# A helical minibinder against a bacterial DUF4326 protein

The starting design was a helical minibinder of 94 residues, set against a mostly loop-built surface of a bacterial DUF4326 domain-containing protein. All structures and binding effects described here were computed, and none is an experimental finding.

Target: MPQTKVVNVNRDQYDVYIGRGSIWGNPFRIGVDGTRKEVIDKYRIYLENNEKLLYHLQTLRGKRLGCYCKPKDCHGDVIVNTLNNVLGI

Starting binder: SEKEELEDLITDLLSDFGPYGLKGSPEAFEWLFESAKKVIPILKKLSPAERYLFLIRFMKKIFKEKPKYEKVKKGMEKRMDELEAEFEEMVKNQ

A model of the two together, with the target as the first chain:
């Protein structure tokens, strides 16, 4: 099974878009809601408390997750970590 | 750095347009980023919400000036208007 990974939509082919406009989007805005690191941390807490998103998260296994952020850190890293380390079997 | 902060703002803003914003065109993104560098001194004087409002207005202006992006601009136009209104409200409420 291929590894779930985050890719940049401008540089790579992707399977699922995870930015704003999708259910996976980070609702926290850099600058307004904190630094890049802080909005990623806010997303982690948000995801952990969102039972509906957590239920659907398994559909992302093995897929290339598209965002605009890579190679910089983003909420997609939280998704991958959650799949691998929190919801892993 | 100022350039890293600008890139963060632009990439955060572009995510609002979904996968169809700039149609995955690295050339359009680079052109937008290079154009926006010219306004860093203005952005530095603004609050975070004001920076987003300025950038969305800046995007609307520069896309109007580039015929090769006219099809991209048309696809984004409604969303740009919605974001402008959202950021205007954010600025008003700070």
């Amino acid at each position: 099974m291929p590894q779930t990974k985050v890719v940049n939509v401008n540089r790579d082919q992707y399977d699922v878009y995870i930015g704003r406009g999708s259910i996976w989007g980070n609702p926290f805005r850099i600058g307004v809601d904190g630094t890049r690191k802080e909005v990623i941390d806010k997303y982690r807490i948000y995801l952990e408390n969102n039972e509906k998103l957590l239920y659907h998260l398994q559909t992302l296994r093995g897929k290339r997750l598209g965002c605009y952020c890579k190679p910089k850190d983003c909420h997609g890293d939280v998704i991958v970590n959650t799949l691998n380390n929190v919801l892993g079997i | 750095s100022e350039k890293e902060e600008l890139e963060d703002l632009i990439t955060d803003l572009l995510s609002d347009f979904g996968p169809y914003g700039l149609k995955g065109s690295p050339e359009a993104f680079e052109w937008l980023f290079e154009s926006a560098k010219k306004v860093i001194p203005i952005l530095k004087k603004l609050s975070p919400a004001e920076r987003y409002l300025f950038l969305i207005r800046f995007m609307k202006k520069i896309f109007k000036e580039k015929p090769k992006y006219e099809k991209v601009k048309k696809g984004m136009e409604k969303r740009m208007d919605e974001l402008e209104a959202e950021f205007e409200e954010m600025v008003k409420n700070q």

The binder's first helix did much of the contacting. Its Glu7, Asp8, Asp12 and Asp16 formed salt bridges across the target's Arg20, Arg29, Arg36 and Lys72, while the helix end and following loop met the target's Tyr14, Tyr17 and Tyr68. From the third and fourth helices, Pro48, Tyr52, Phe87 and Met90 covered the target loop running from Arg29 to Val32.

Each mutant was made from the baseline, the best design at that point, and compared with it.

## Ser15Asp

Predicted binding was essentially unchanged by Ser15Asp, in the first helix. Serine had hydrogen-bonded to the target's Arg20. Aspartate instead lay against Gly19 and Arg20, bonded to the latter backbone to backbone, and kept the backbone hydrogen bond to Tyr17. The exchange seemed even, and the baseline stayed.

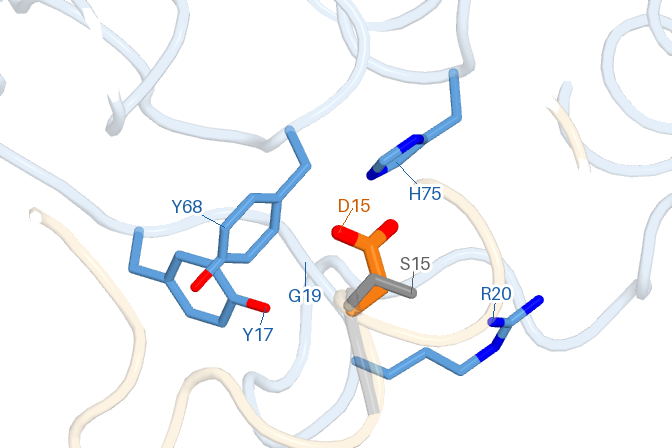
Ser15Asp near the target's Tyr17, Gly19, Arg20 and Tyr68, with the old side chain gray, the new one orange and target residues blue. These views use one predicted model apiece and draw its polar contacts as dashes; the discussion ignores those that don't recur across predictions.

## Lys68Glu

Lys68Glu left the design about level by the score and was not kept. Neither side chain at this binder loop position touched the target consistently, which probably made the charge reversal tolerable. Elsewhere, a backbone hydrogen bond to the target's Tyr68 passed from Gly18 to Lys23.

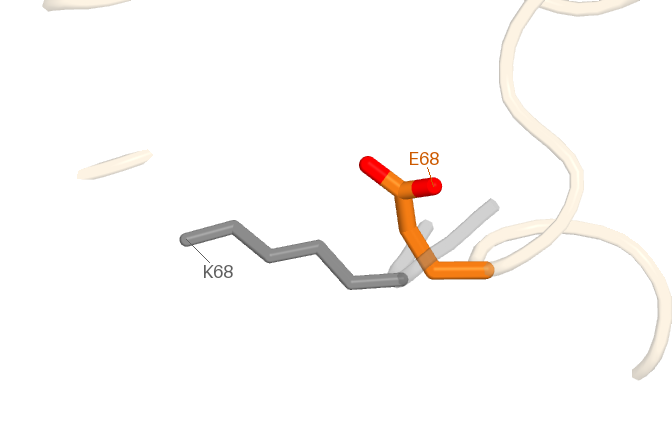
Lys68Glu, with no target residue near enough to draw.

## Asp16Trp and Pro26Asn

The mutant combining Asp16Trp and Pro26Asn was far less likely to bind, by the model, and could not be placed reliably. Asp16 had paired with the target's Arg20 and Arg29, whereas Pro26, in the second helix, only grazed Asn10. Replacing an arginine partner with a bulky neutral ring was the likelier culprit, but the swaps were not separated.

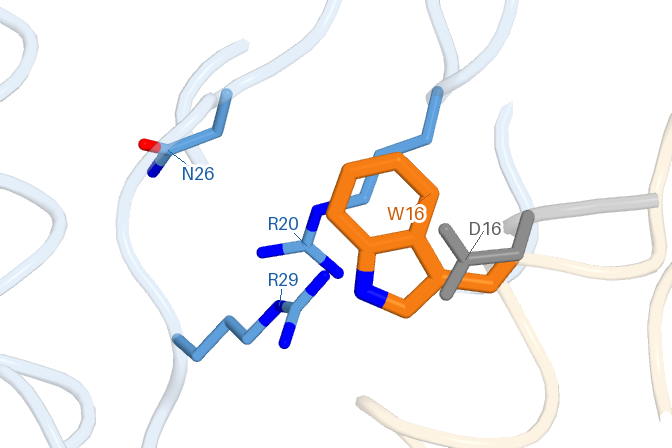
Asp16Trp beside the target's Arg20, Asn26 and Arg29.

## Glu86Asp

Glu86Asp, in the fourth helix, was predicted to boost binding and became the baseline. Glutamate had just brushed the target's Arg29, and the shorter aspartate made no lasting contact. The binder's Ser15 now rested against Arg20, but the contacts offered no clear explanation for the gain.

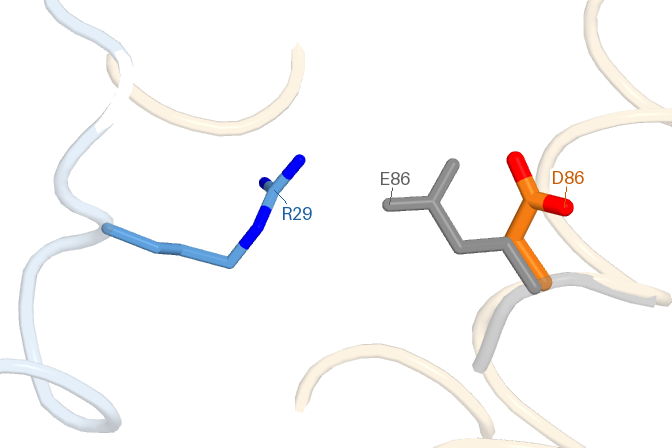
Glu86Asp and the target's Arg29.

## Phe87Ala

Predicted binding fell sharply with the neighboring swap, Phe87Ala. The ring had lain against the target's Arg29, which alanine could not reach. Although the binder's Tyr52 gained a hydrogen bond to that arginine, Asp12 lost its salt bridge to it, and contacts with the target's Gly31 and Lys72 disappeared. The ring may have held Arg29 in position for pairing.

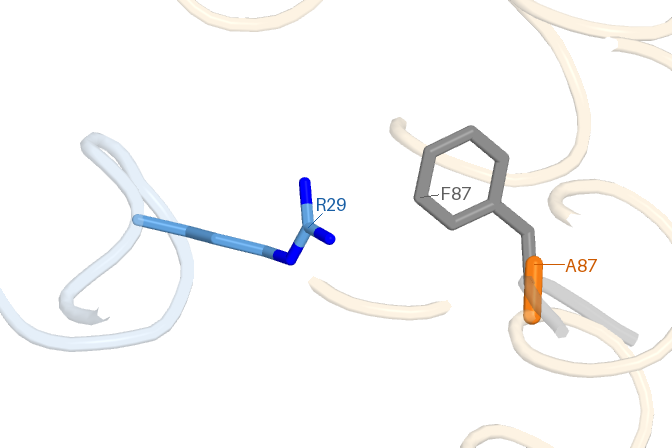
Phe87Ala and the target's Arg29.

## Pro19Lys and Arg79Ile

Together, Pro19Lys and Arg79Ile were far inferior by the score. Pro19, in the loop after the first helix, had rested on the target's Tyr17. Lysine lay against Arg20 instead, bringing positive charge close to Arg29, and the first helix lost its contacts from Asp12 to Ile30 and Leu14 to Tyr68. Binder position 79 had no persistent target contact in either form. Repulsion and lost loop rigidity were plausible causes, though Pro19Lys was not tested alone.

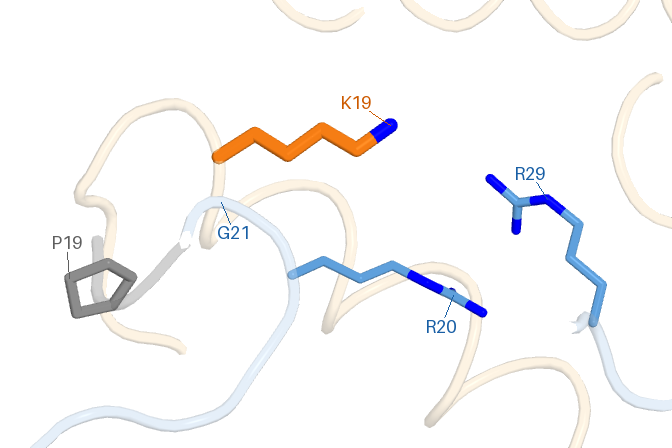
Pro19Lys near the target's Arg20, Gly21 and Arg29, with the old binder superposed on the new pose.

## Leu14Glu

Leu14Glu was predicted to diminish binding greatly. Like leucine, the first-helix glutamate touched the target's Tyr68, and it added a hydrogen bond to Asn10. However, the binder's Gly18 and Gly21 lost their backbone hydrogen bonds to Tyr68, as did Glu4 to Lys72. A carboxylate was probably costly to bury against the aromatic ring.

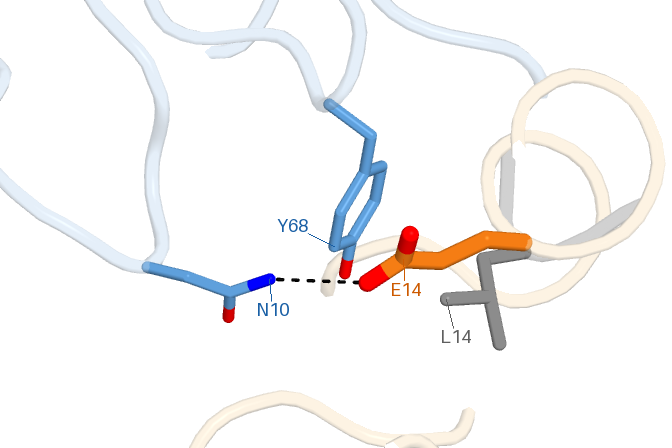
Leu14Glu beside the target's Asn10 and Tyr68.

## Asp12Pro

By the model, Asp12Pro made binding much less likely, and no dependable pose emerged. Asp12 had formed salt bridges with the target's Arg20 and Arg29, a backbone hydrogen bond with Arg20, and close contact with Ile30. Proline removed the charge and probably distorted the first helix too.

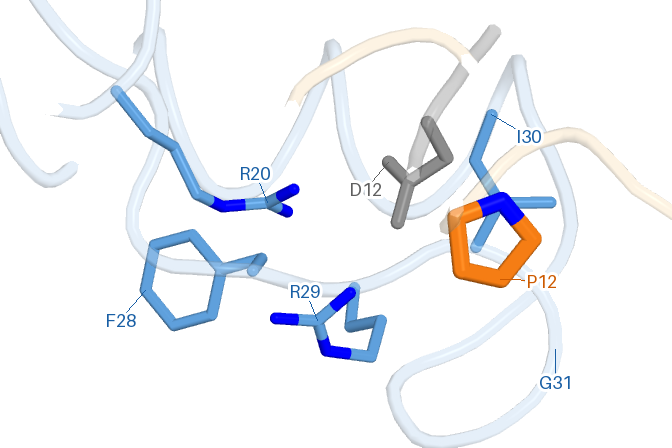
Asp12Pro superposed on the earlier design's pose, near the target's Arg20, Arg29 and Ile30.

## Met90Leu

Met90Leu made no appreciable difference to predicted binding, so methionine stayed. Both side chains reached from the fourth helix to the target's Val32, suggesting that either hydrophobic shape served.

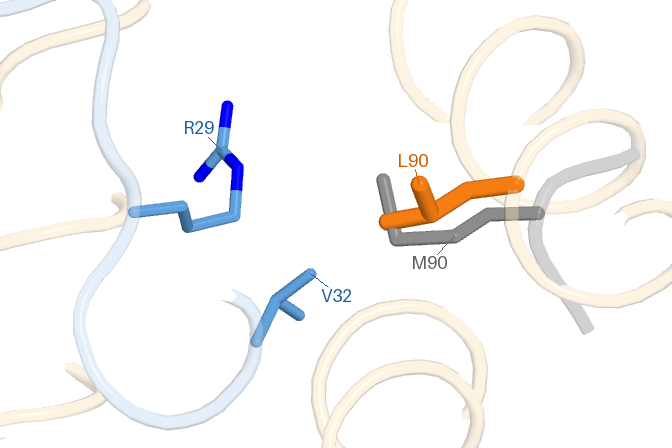
Met90Leu near the target's Arg29 and Val32.

## Gly18Pro

With Gly18Pro, at the end of the first helix, predicted binding was greatly reduced. Glycine's backbone had hydrogen-bonded to the target's Tyr68, which proline scarcely reached. The binder's Gly21 also lost its bond to that tyrosine, and Arg79 came close to the like-charged target Arg29. Proline's constrained backbone may have disturbed the turn.

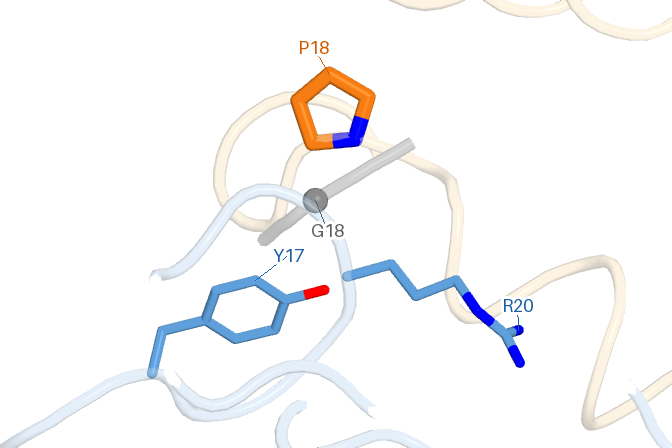
Gly18Pro near the target's Tyr17 and Arg20.

## Lys3Glu and Ser15Asp

Lys3Glu combined with Ser15Asp was superior by the score, and both swaps were carried forward. Binder position 3 stayed clear of the target. Asp15 preserved serine's contacts with the target's Tyr17 and Arg20 and added a backbone-to-backbone hydrogen bond with Arg20. Extra negative charge may have suited this basic surface. Still, Ser15Asp alone had been neutral on the starting design, so neither swap could take the credit.

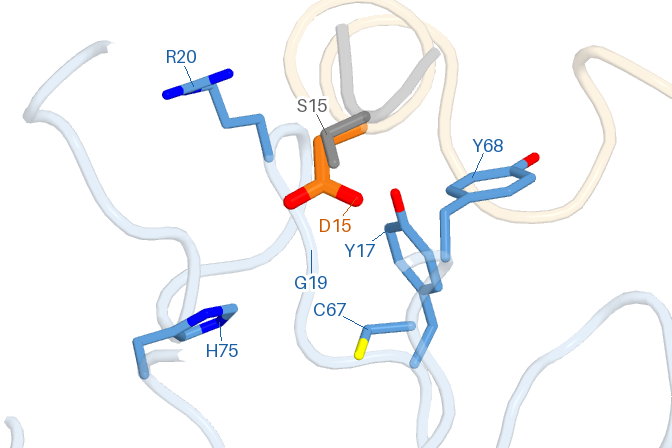
Ser15Asp among the target's Tyr17, Gly19, Arg20 and Tyr68.

## Thr11Ile

Predicted binding improved with Thr11Ile, which became the baseline. Threonine, in the first helix, had only skimmed the target's Arg36 and Tyr68, whereas isoleucine settled against Tyr68. Better nonpolar cover of the ring apparently outweighed losing the backbone hydrogen bond between the binder's Glu4 and the target's Lys72.

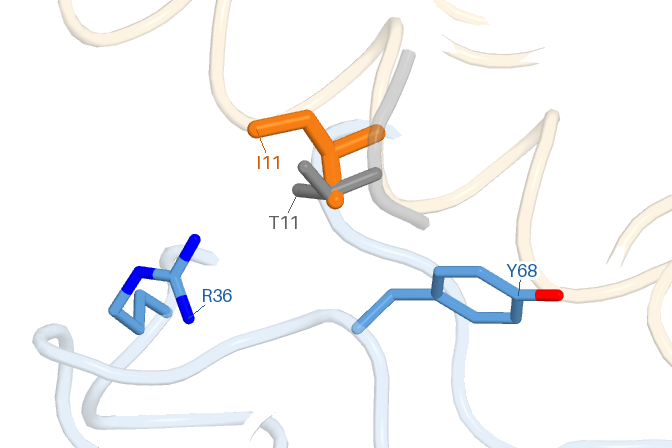
Thr11Ile near the target's Arg36 and Tyr68.

## Phe29Ser

The Phe29Ser mutant was less likely to bind, by the model. This second-helix phenylalanine had pressed against the target's Asn10 and Tyr68, and serine hardly met either. New contacts from the binder's Leu22 to Tyr68 and Asp15 to Gly19 seemingly could not replace the ring.

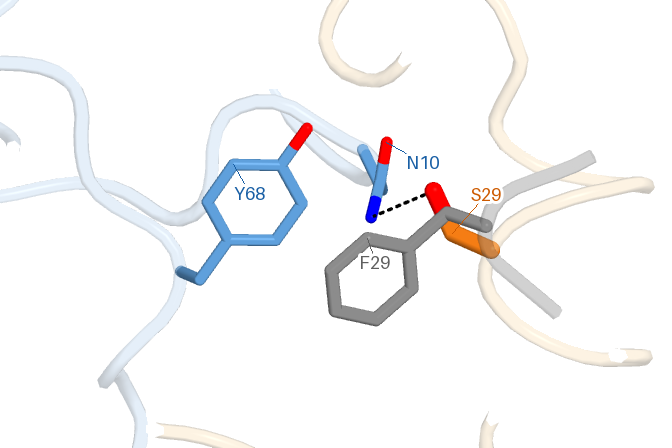
Phe29Ser facing the target's Asn10 and Tyr68.

## Gly18Ala and Lys23Ala

Pairing Gly18Ala with Lys23Ala reduced predicted binding. Ala18 pressed on the target's Tyr17 and Tyr68, which glycine had only grazed in this baseline. In the binder loop, Ala23 kept the backbone hydrogen bond to Tyr68 but lost lysine's packing against Tyr17. Either crowding at position 18 or that lost packing could have been responsible.

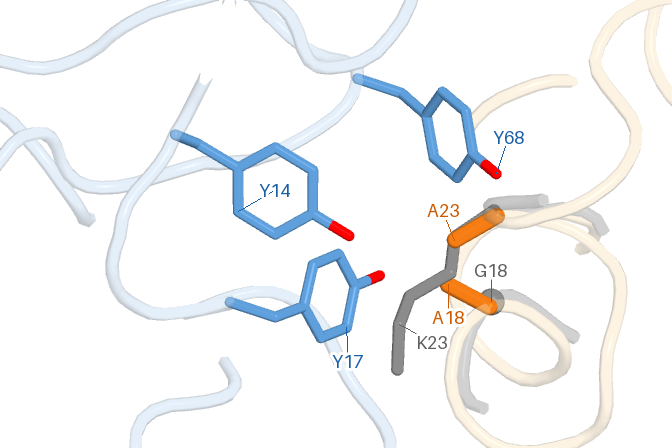
Gly18Ala and Lys23Ala near the target's Tyr14, Tyr17 and Tyr68.

## Gly18Ile

Gly18Ile proved far inferior by the score. Isoleucine made fuller contact with the target's Tyr17 and Tyr68 than glycine had, yet the binder's Asp15 no longer lay against Arg20. As with proline, the site seemed to need glycine's small size or backbone freedom more than added contact.

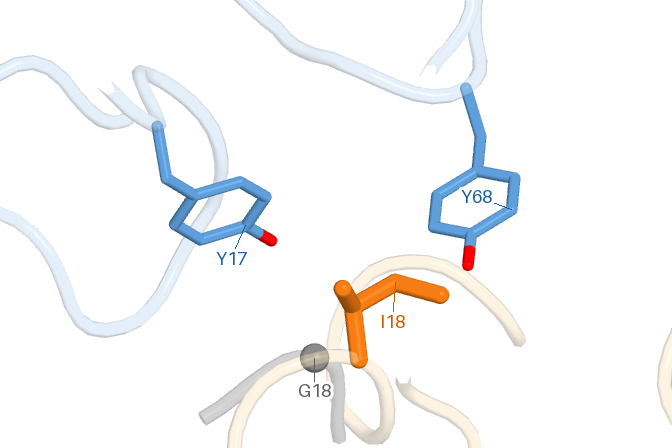
Gly18Ile against the target's Tyr17 and Tyr68.

## Gly18Leu and Tyr52Asn

A large drop in binding was predicted for Gly18Leu with Tyr52Asn. Leucine likewise pressed on the target's Tyr17 and Tyr68. In the third helix, Asn52 kept tyrosine's hydrogen bond to the target's Ile30 backbone and added one to Val32, but lost the packing against Val32. The binder's Pro48 also left Val32, and Pro26 left Asn10. The result fit the pattern at position 18, leaving the share due to Tyr52Asn unknown.

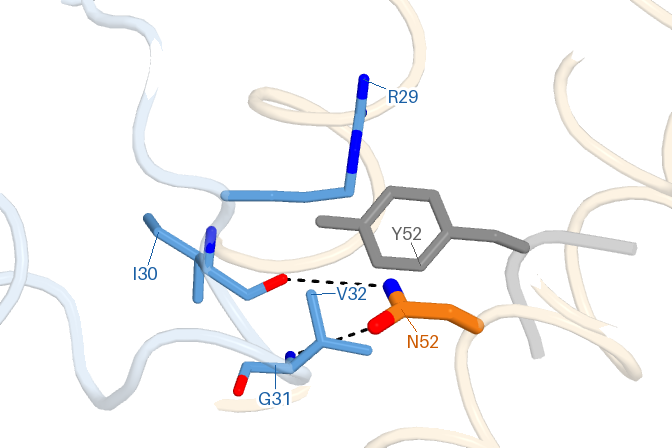
Tyr52Asn beside the target loop from Arg29 to Val32.

## The final design

The best design carried Lys3Glu, Thr11Ile, Ser15Asp and Glu86Asp. It was far superior to the start by the score, with a confidently modelled interface.

Final binder: SEEEELEDLIIDLLDDFGPYGLKGSPEAFEWLFESAKKVIPILKKLSPAERYLFLIRFMKKIFKEKPKYEKVKKGMEKRMDELEADFEEMVKNQ

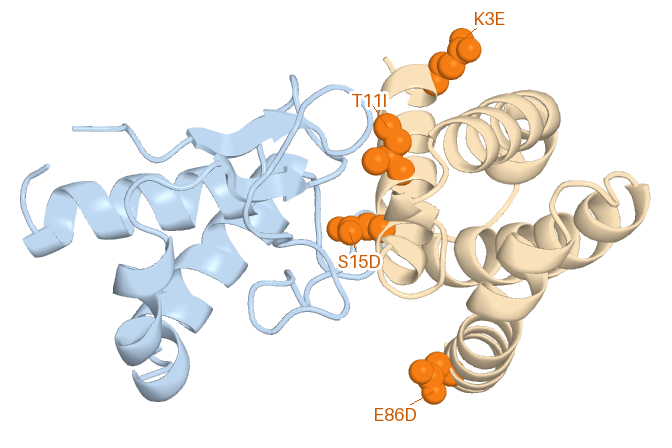
The final complex, with the target pale blue, the binder pale orange and side chains changed from the start as orange spheres.

## What this target wants from a binder

The predictions favored an acidic first helix, with Asp8 facing the target's Arg36 and Lys72, Asp12 facing Arg20, and Asp16 between Arg20 and Arg29. Binder position 15 accepted serine or aspartate.

They also favored nonpolar side chains around the target's Tyr68, at binder positions 11 (isoleucine), 14 (leucine) and 29 (phenylalanine), and the Phe87 ring against Arg29. The target's Val32 was covered by Pro48, Tyr52 and either methionine or leucine at position 90. Pro19 and Lys23 lay against the target's Tyr17, though neither was tested alone.

By the model, the things to avoid were proline at binder position 12, an acid at 14, small replacements for Phe29 or Phe87, and probably added positive charge near the target's arginines. Position 18 was best left as glycine, since every mutant that changed it had reduced predicted binding, even when the new side chain made more contact.